Researcher: The target is a putative nickel-responsive regulator from Thermoprotei, possibly just one domain of it.

Target sequence: MGKVKRISMTLPEEVLRELDDMMKVTGARNRSKIISNAILSYLSSYRWMLGKKMVSGSVTFIYDHERGEAVRRITHIQHEFIDVIKASIHIHLSERLCLEIISVAGSVERLKALLNELREIKAVIGVNFSLFPIEEY

Starting minibinder: MSEIERERREYLARRDILYGQAAASMEASHAELRRRRARAEGSSGEALARVEREMRRYDRFWRIKQRSFHRHLRRYLRRYRRRLAQ

All structures here are computed, and each effect on binding is a model's judgement of the predicted interface rather than a measurement.

What does L18F+A22G do to the starting design?

Modeller: Predicted binding is greatly reduced. On the binder's first helix, L18 rests against target I82, while phenylalanine spreads across Q78, I82, I85 and S88. Glycine at 22 swaps a faint contact with target H90 for one with S88. The ring may be too bulky, or glycine may loosen the helix, but this design cannot separate the two.

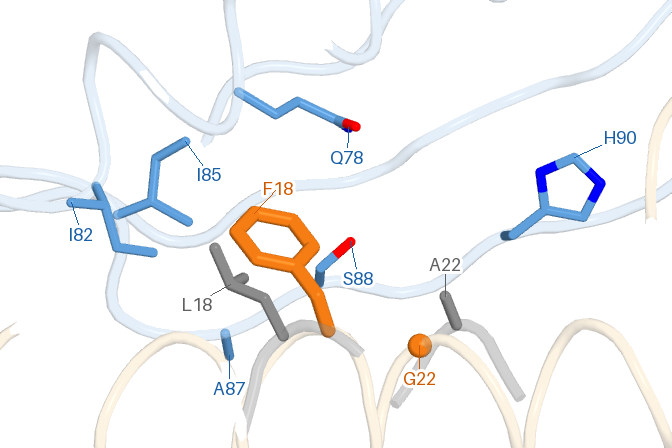
L18F+A22G near target Q78, I82, I85, S88 and H90, with old side chains in gray, new ones in orange and target residues in blue. Here and below, any dashes link polar atoms that lie close in one sampled model; the discussion ignores those that don't recur across predictions.

Researcher: What about R14V, also on the first helix?

Modeller: The modelled interface deteriorates. Valine keeps the contact with target I82 and removes a positive charge near target K86, which sounds helpful. However, binder Y11 leaves I82 and binder Y58 loses its hydrogen bond to target H90. The short, branched side chain may change how the helix sits. The starting design remains the baseline.

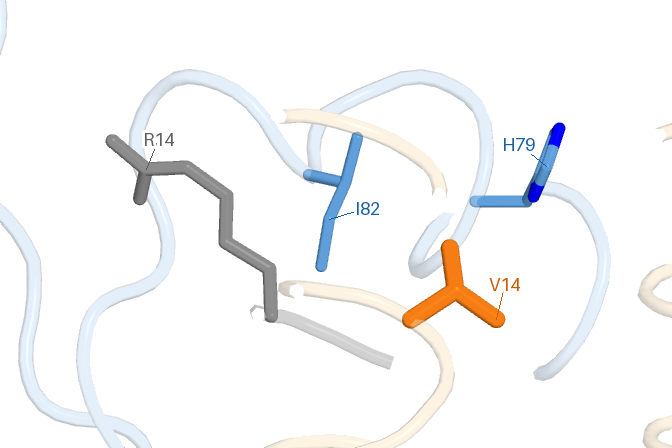
R14V near target H79 and I82, with the old binder laid onto the new pose.

Researcher: How does Q21N+H72D fare?

Modeller: Predicted affinity rises, and this becomes the baseline. The shorter asparagine keeps glutamine's hydrogen bond to the backbone of target S88 and its contact with A87, while nestling closer to S88. On the second helix, aspartate hydrogen-bonds to target H76 and lies against H79, as histidine did. Binder Y11 also gains a hydrogen bond to H79. A carboxylate is a plausible partner for histidines, but neither mutation can take the credit alone.

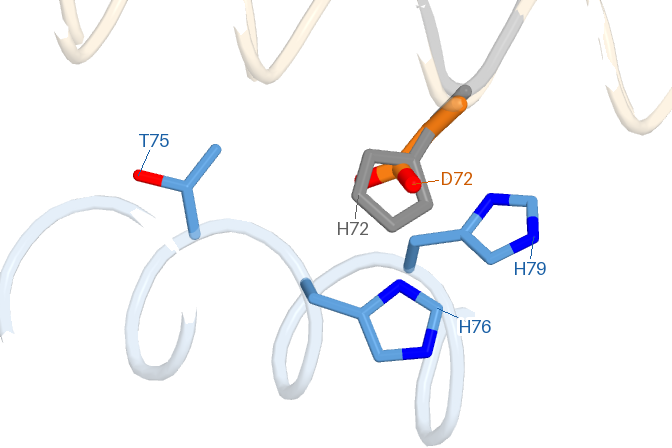
H72D beside target T75, H76 and H79.

Researcher: What happens with S68L?

Modeller: The predicted effect is strongly negative. Serine, on the second helix, sits against target T75 and hydrogen-bonds to the backbone of target R72. Leucine touches V71, R72 and T75 but cannot make that bond. I infer that the helices approach closely here, favoring a small polar side chain over extra hydrophobic bulk.

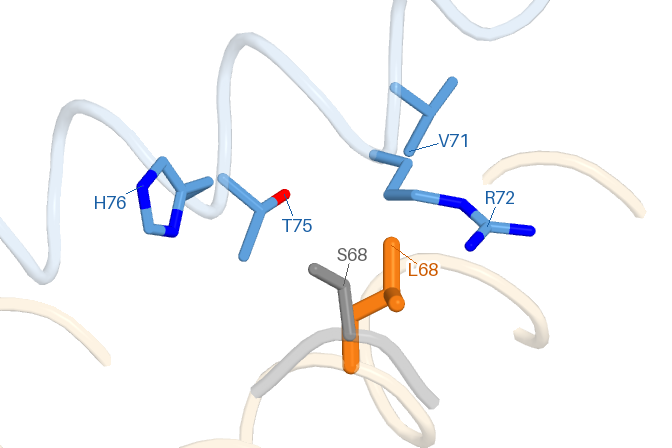
S68L beside target V71, R72, T75 and H76.

Researcher: And F61T?

Modeller: Predicted binding is essentially unchanged, so the baseline keeps F61. Its ring, on the second helix, lies among target Y63, H65, V71 and H90. Threonine gives up Y63 and H90, stays against H65 and V71, and adds a hydrogen bond to H65. That bond may offset the lost packing, so an aromatic ring does not appear essential.

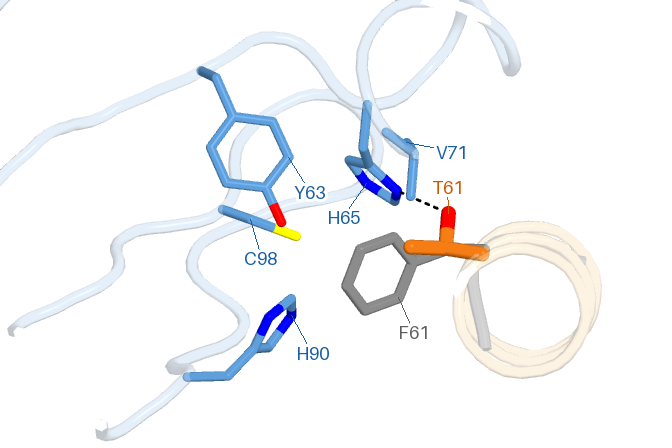
F61T among target Y63, H65, V71, H90 and C98.

Researcher: What does the model make of R57F+F61E?

Modeller: The design is far less likely to bind, by the model. Binder R57 forms salt bridges with target E66 and E95, whereas phenylalanine merely leans on H65 and E95. Glutamate at 61 hydrogen-bonds to target Y63, H65 and H90, but binder Y58 and L33 lose their hold on H90 and H92, respectively. Removing a positive charge beside acidic loops and placing a negative one in a partly hydrophobic site could both be costly.

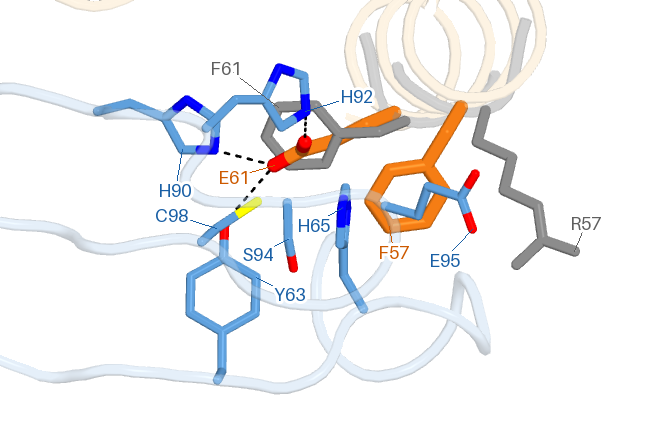
R57F+F61E near target Y63, H65, H90, H92 and E95.

Researcher: How about R15W+K65S?

Modeller: Predicted affinity falls. Position 15 on the first helix only grazes target I82, whether arginine or tryptophan. Binder K65, on the second, hydrogen-bonds to target T75, runs along T75 and H90, and forms a salt bridge with E100. Serine retains just the hydrogen bond. Lysine's lost reach is the more obvious explanation, though the tryptophan could contribute.

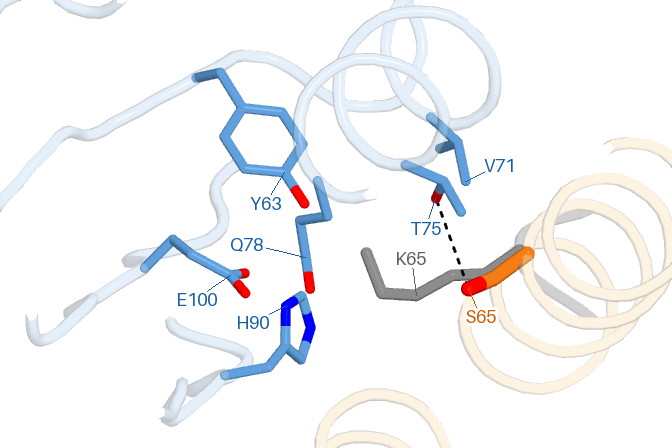
K65S near target T75, H90 and E100.

Researcher: What comes of N21Q+F61Q?

Modeller: The modelled interface deteriorates. Restoring glutamine at 21 preserves the bond to the backbone of target S88 but loosens the packing there. Glutamine at 61 hydrogen-bonds to target Y63 and H90 and stays against H65 and V71, without the ring's packing against Y63 and H90. Binder K65 also loses target H90 and E100. Either mutation could be responsible.

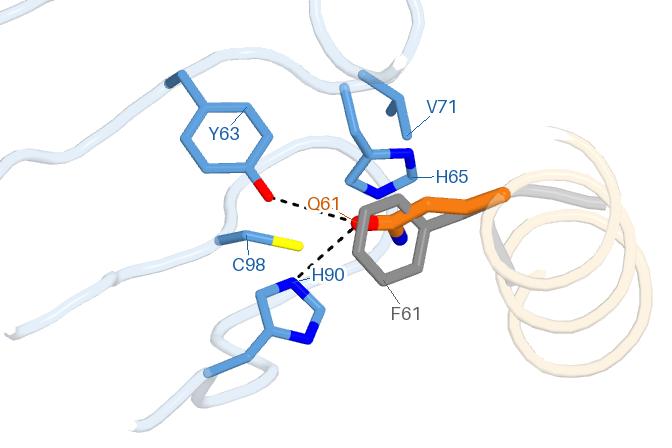
F61Q amid target Y63, H65, V71 and H90.

Researcher: And R14Q+F61Q?

Modeller: Predicted binding is reduced here too. Glutamine at 14 keeps arginine's contact with target I82 and adds hydrogen bonds to the backbone of I85 and K86. Glutamine at 61 bonds to target H90, and binder K65 again loses H90 and E100. The shared F61Q is a reasonable suspect, although it never appears alone. New hydrogen bonds evidently do not guarantee a better prediction.

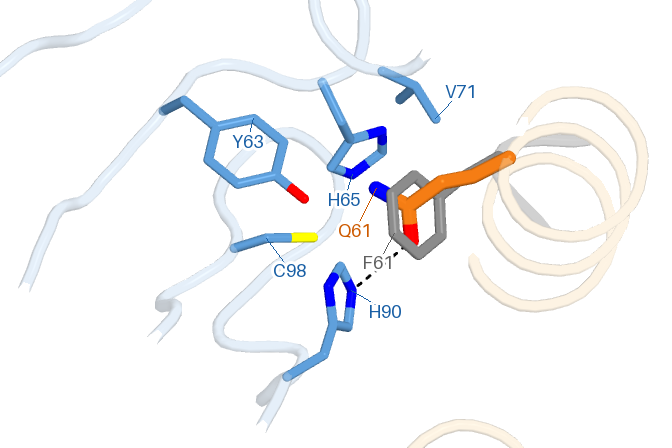
F61Q with target H65, V71 and H90.

Researcher: What does A24S+E32R change?

Modeller: The predicted effect is about neutral, and neither mutation is kept. Both lie on the first helix. Position 24 has no lasting target contact with either side chain, and arginine at 32 just brushes target I91 and H92, where glutamate had no regular partner. The salt bridges from binder R57 to target E66 and binder K65 to target E100 disappear, so their loss alone probably explains little in other designs.

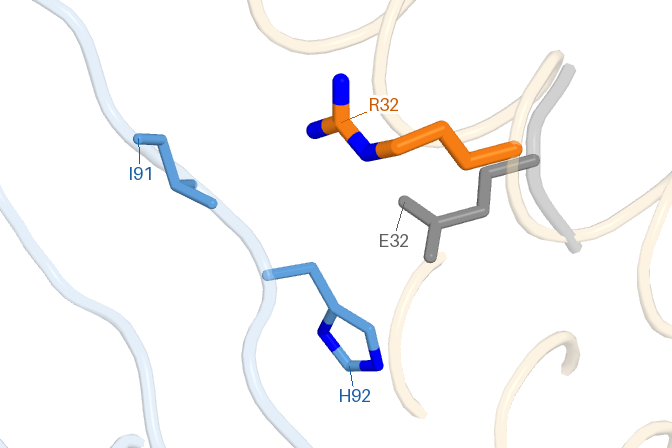
E32R beside target I91 and H92.

Researcher: What about N21L?

Modeller: By the model, this design is less likely to bind. Leucine still touches target A87 but loses both the packing and the backbone hydrogen bond at S88. Asparagine and glutamine each make that bond, which suggests that this part of the target strand wants a polar partner.

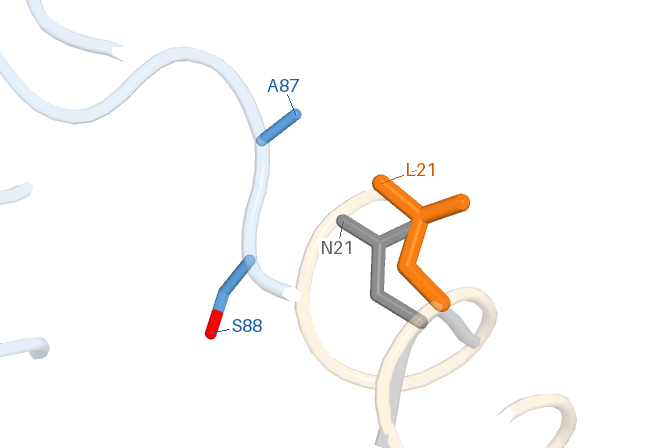
N21L beside target A87 and S88.

Researcher: How does S25N do?

Modeller: Predicted affinity falls. Serine, one helical turn beyond binder N21, touches target H90 and hydrogen-bonds to its backbone. Asparagine lies against I89 and H90 but loses the bond. Being polar is apparently insufficient, since the side chain also needs the right length to meet the backbone.

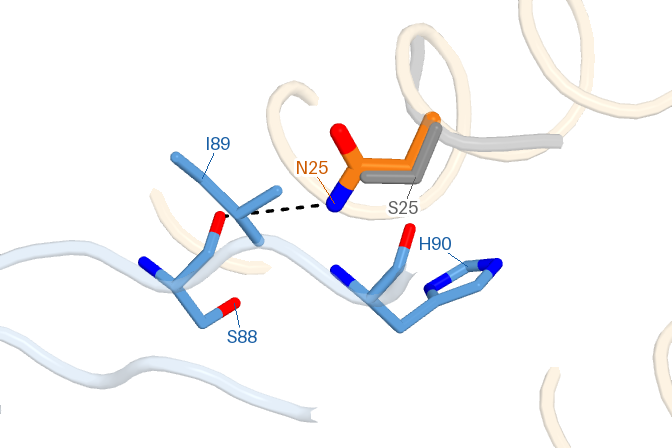
S25N beside target S88, I89 and H90.

Researcher: What is the result of F61L+D72S?

Modeller: The modelled interface deteriorates sharply. Leucine keeps target H65, V71 and H90 but loses Y63. Serine stays near target H79 but loses aspartate's hydrogen bond and contact with H76, and binder Y11 no longer bonds to H79. Since threonine at 61 also loses Y63 and is tolerated, I suspect position 72, though the pairing leaves that unproven.

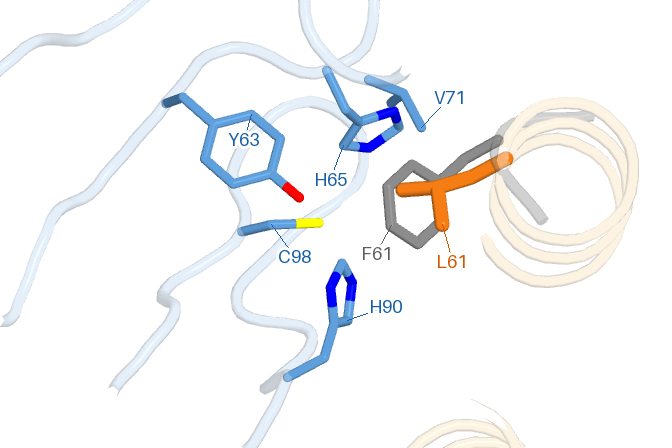
F61L among target Y63, H65, V71 and H90.

Researcher: And S29N?

Modeller: Predicted binding is improved, so N29 joins N21 and D72 in the baseline. Serine, on the first helix, scarcely reaches target H92. Asparagine hydrogen-bonds to the backbone of H90 and H92 and to the H90 side chain, and fits against I91 and H92. Binder Y76 also gains contact with target H79. An amide can both donate and accept hydrogen bonds, which suits an exposed strand edge, and the extra length probably bridges a gap that serine cannot.

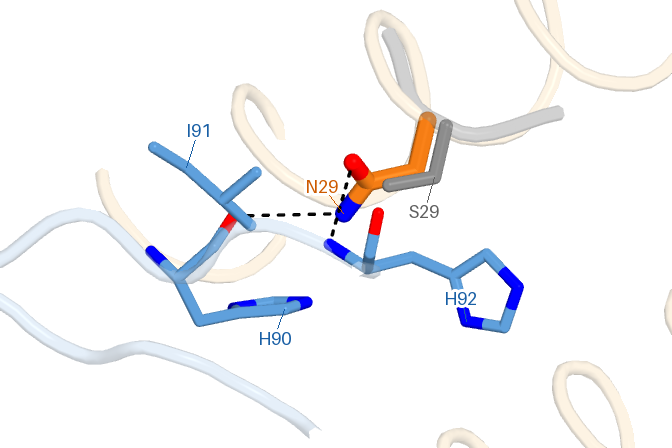
S29N beside target H90, I91 and H92.

Researcher: What happens with R14Y+D72E?

Modeller: Predicted affinity falls steeply. Tyrosine keeps arginine's contact with target I82 and extends to H79. Glutamate keeps aspartate's contacts, adding packing against target T75 and a hydrogen bond to H79. Meanwhile, binder Y11 loses its own bond to H79, and binder L18 shifts from target I85 and A87 toward Q78. The new side chains may crowd H79 and displace the first helix, but their shares cannot be separated.

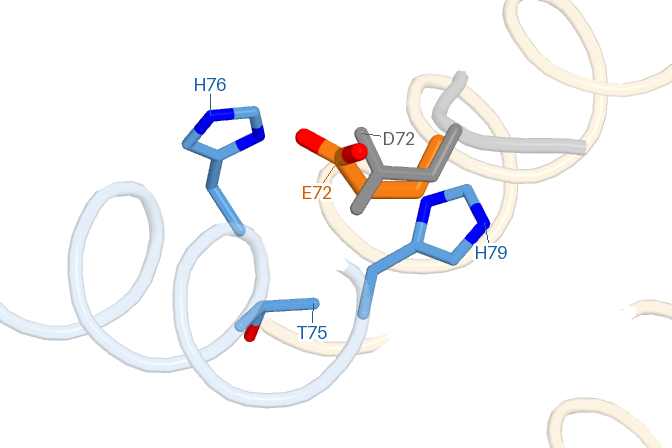
D72E beside target T75, H76 and H79.

Researcher: How about R60H?

Modeller: Predicted binding stays about level, and the baseline keeps R60. Arginine, on the second helix, forms a salt bridge with target E66, while histidine finds no consistent partner. That bridge seems dispensable, perhaps because water competes for exposed charges.

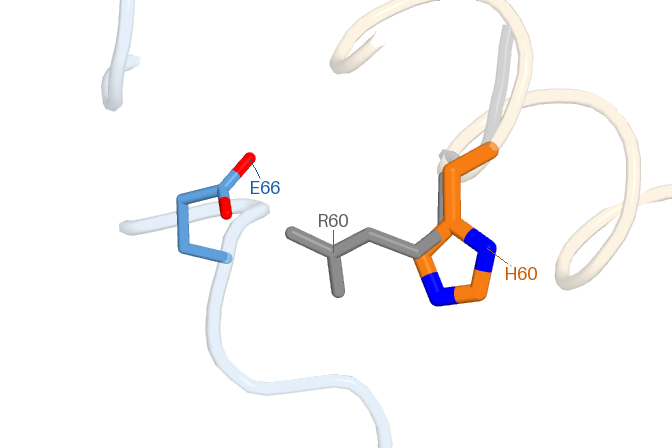
R60H near target E66.

Researcher: Which design is best overall?

Modeller: The one carrying Q21N+S29N+H72D. It has a confidently modelled interface and is predicted to bind better than the starting design.

Final sequence: MSEIERERREYLARRDILYGNAAASMEANHAELRRRRARAEGSSGEALARVEREMRRYDRFWRIKQRSFHRDLRRYLRRYRRRLAQ

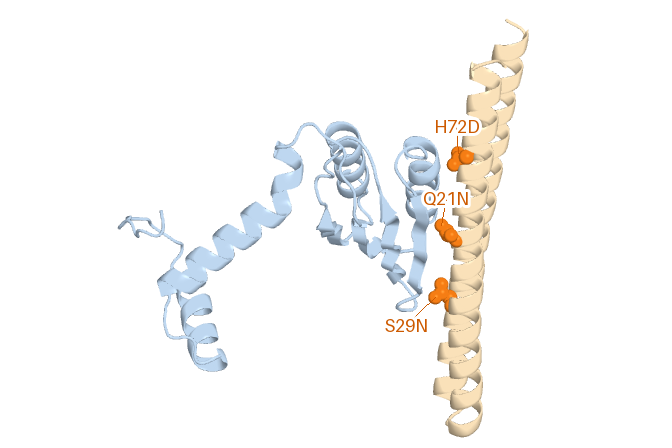
The final complex, with the target in pale blue, the binder in pale orange and side chains that differ from the start as orange spheres.

Researcher: What does this target want from a binder?

Modeller: The predictions favor a row of polar side chains meeting the backbone of the target strand from S88 to H92, here binder N21, S25 and N29. Length matters, since asparagine suits 29 but does worse than serine at 25. Binder Y11, R14 and L18 cover the target surface from H79 to A87, and every design that replaces R14 or L18 fares worse, usually with a second mutation present.

On the second helix, the predictions favor small, polar S68 against the target helix. With less certainty, they favor D72 beside target H76 and H79, long K65 reaching target T75 and H90, and R57 near the target's acidic loops. Position 61 accepts phenylalanine or threonine against target H65 and V71, while glutamate, glutamine and leucine appear only in poorer double mutants. Binder E54 and Y58 hydrogen-bond to target H92 and H90, respectively, but are never varied. Positions 24, 32 and 60 look tolerant.

The main things to avoid are giving up hydrogen bonds to the target's backbone for larger or more hydrophobic side chains, and adding contacts that displace those of neighboring binder residues.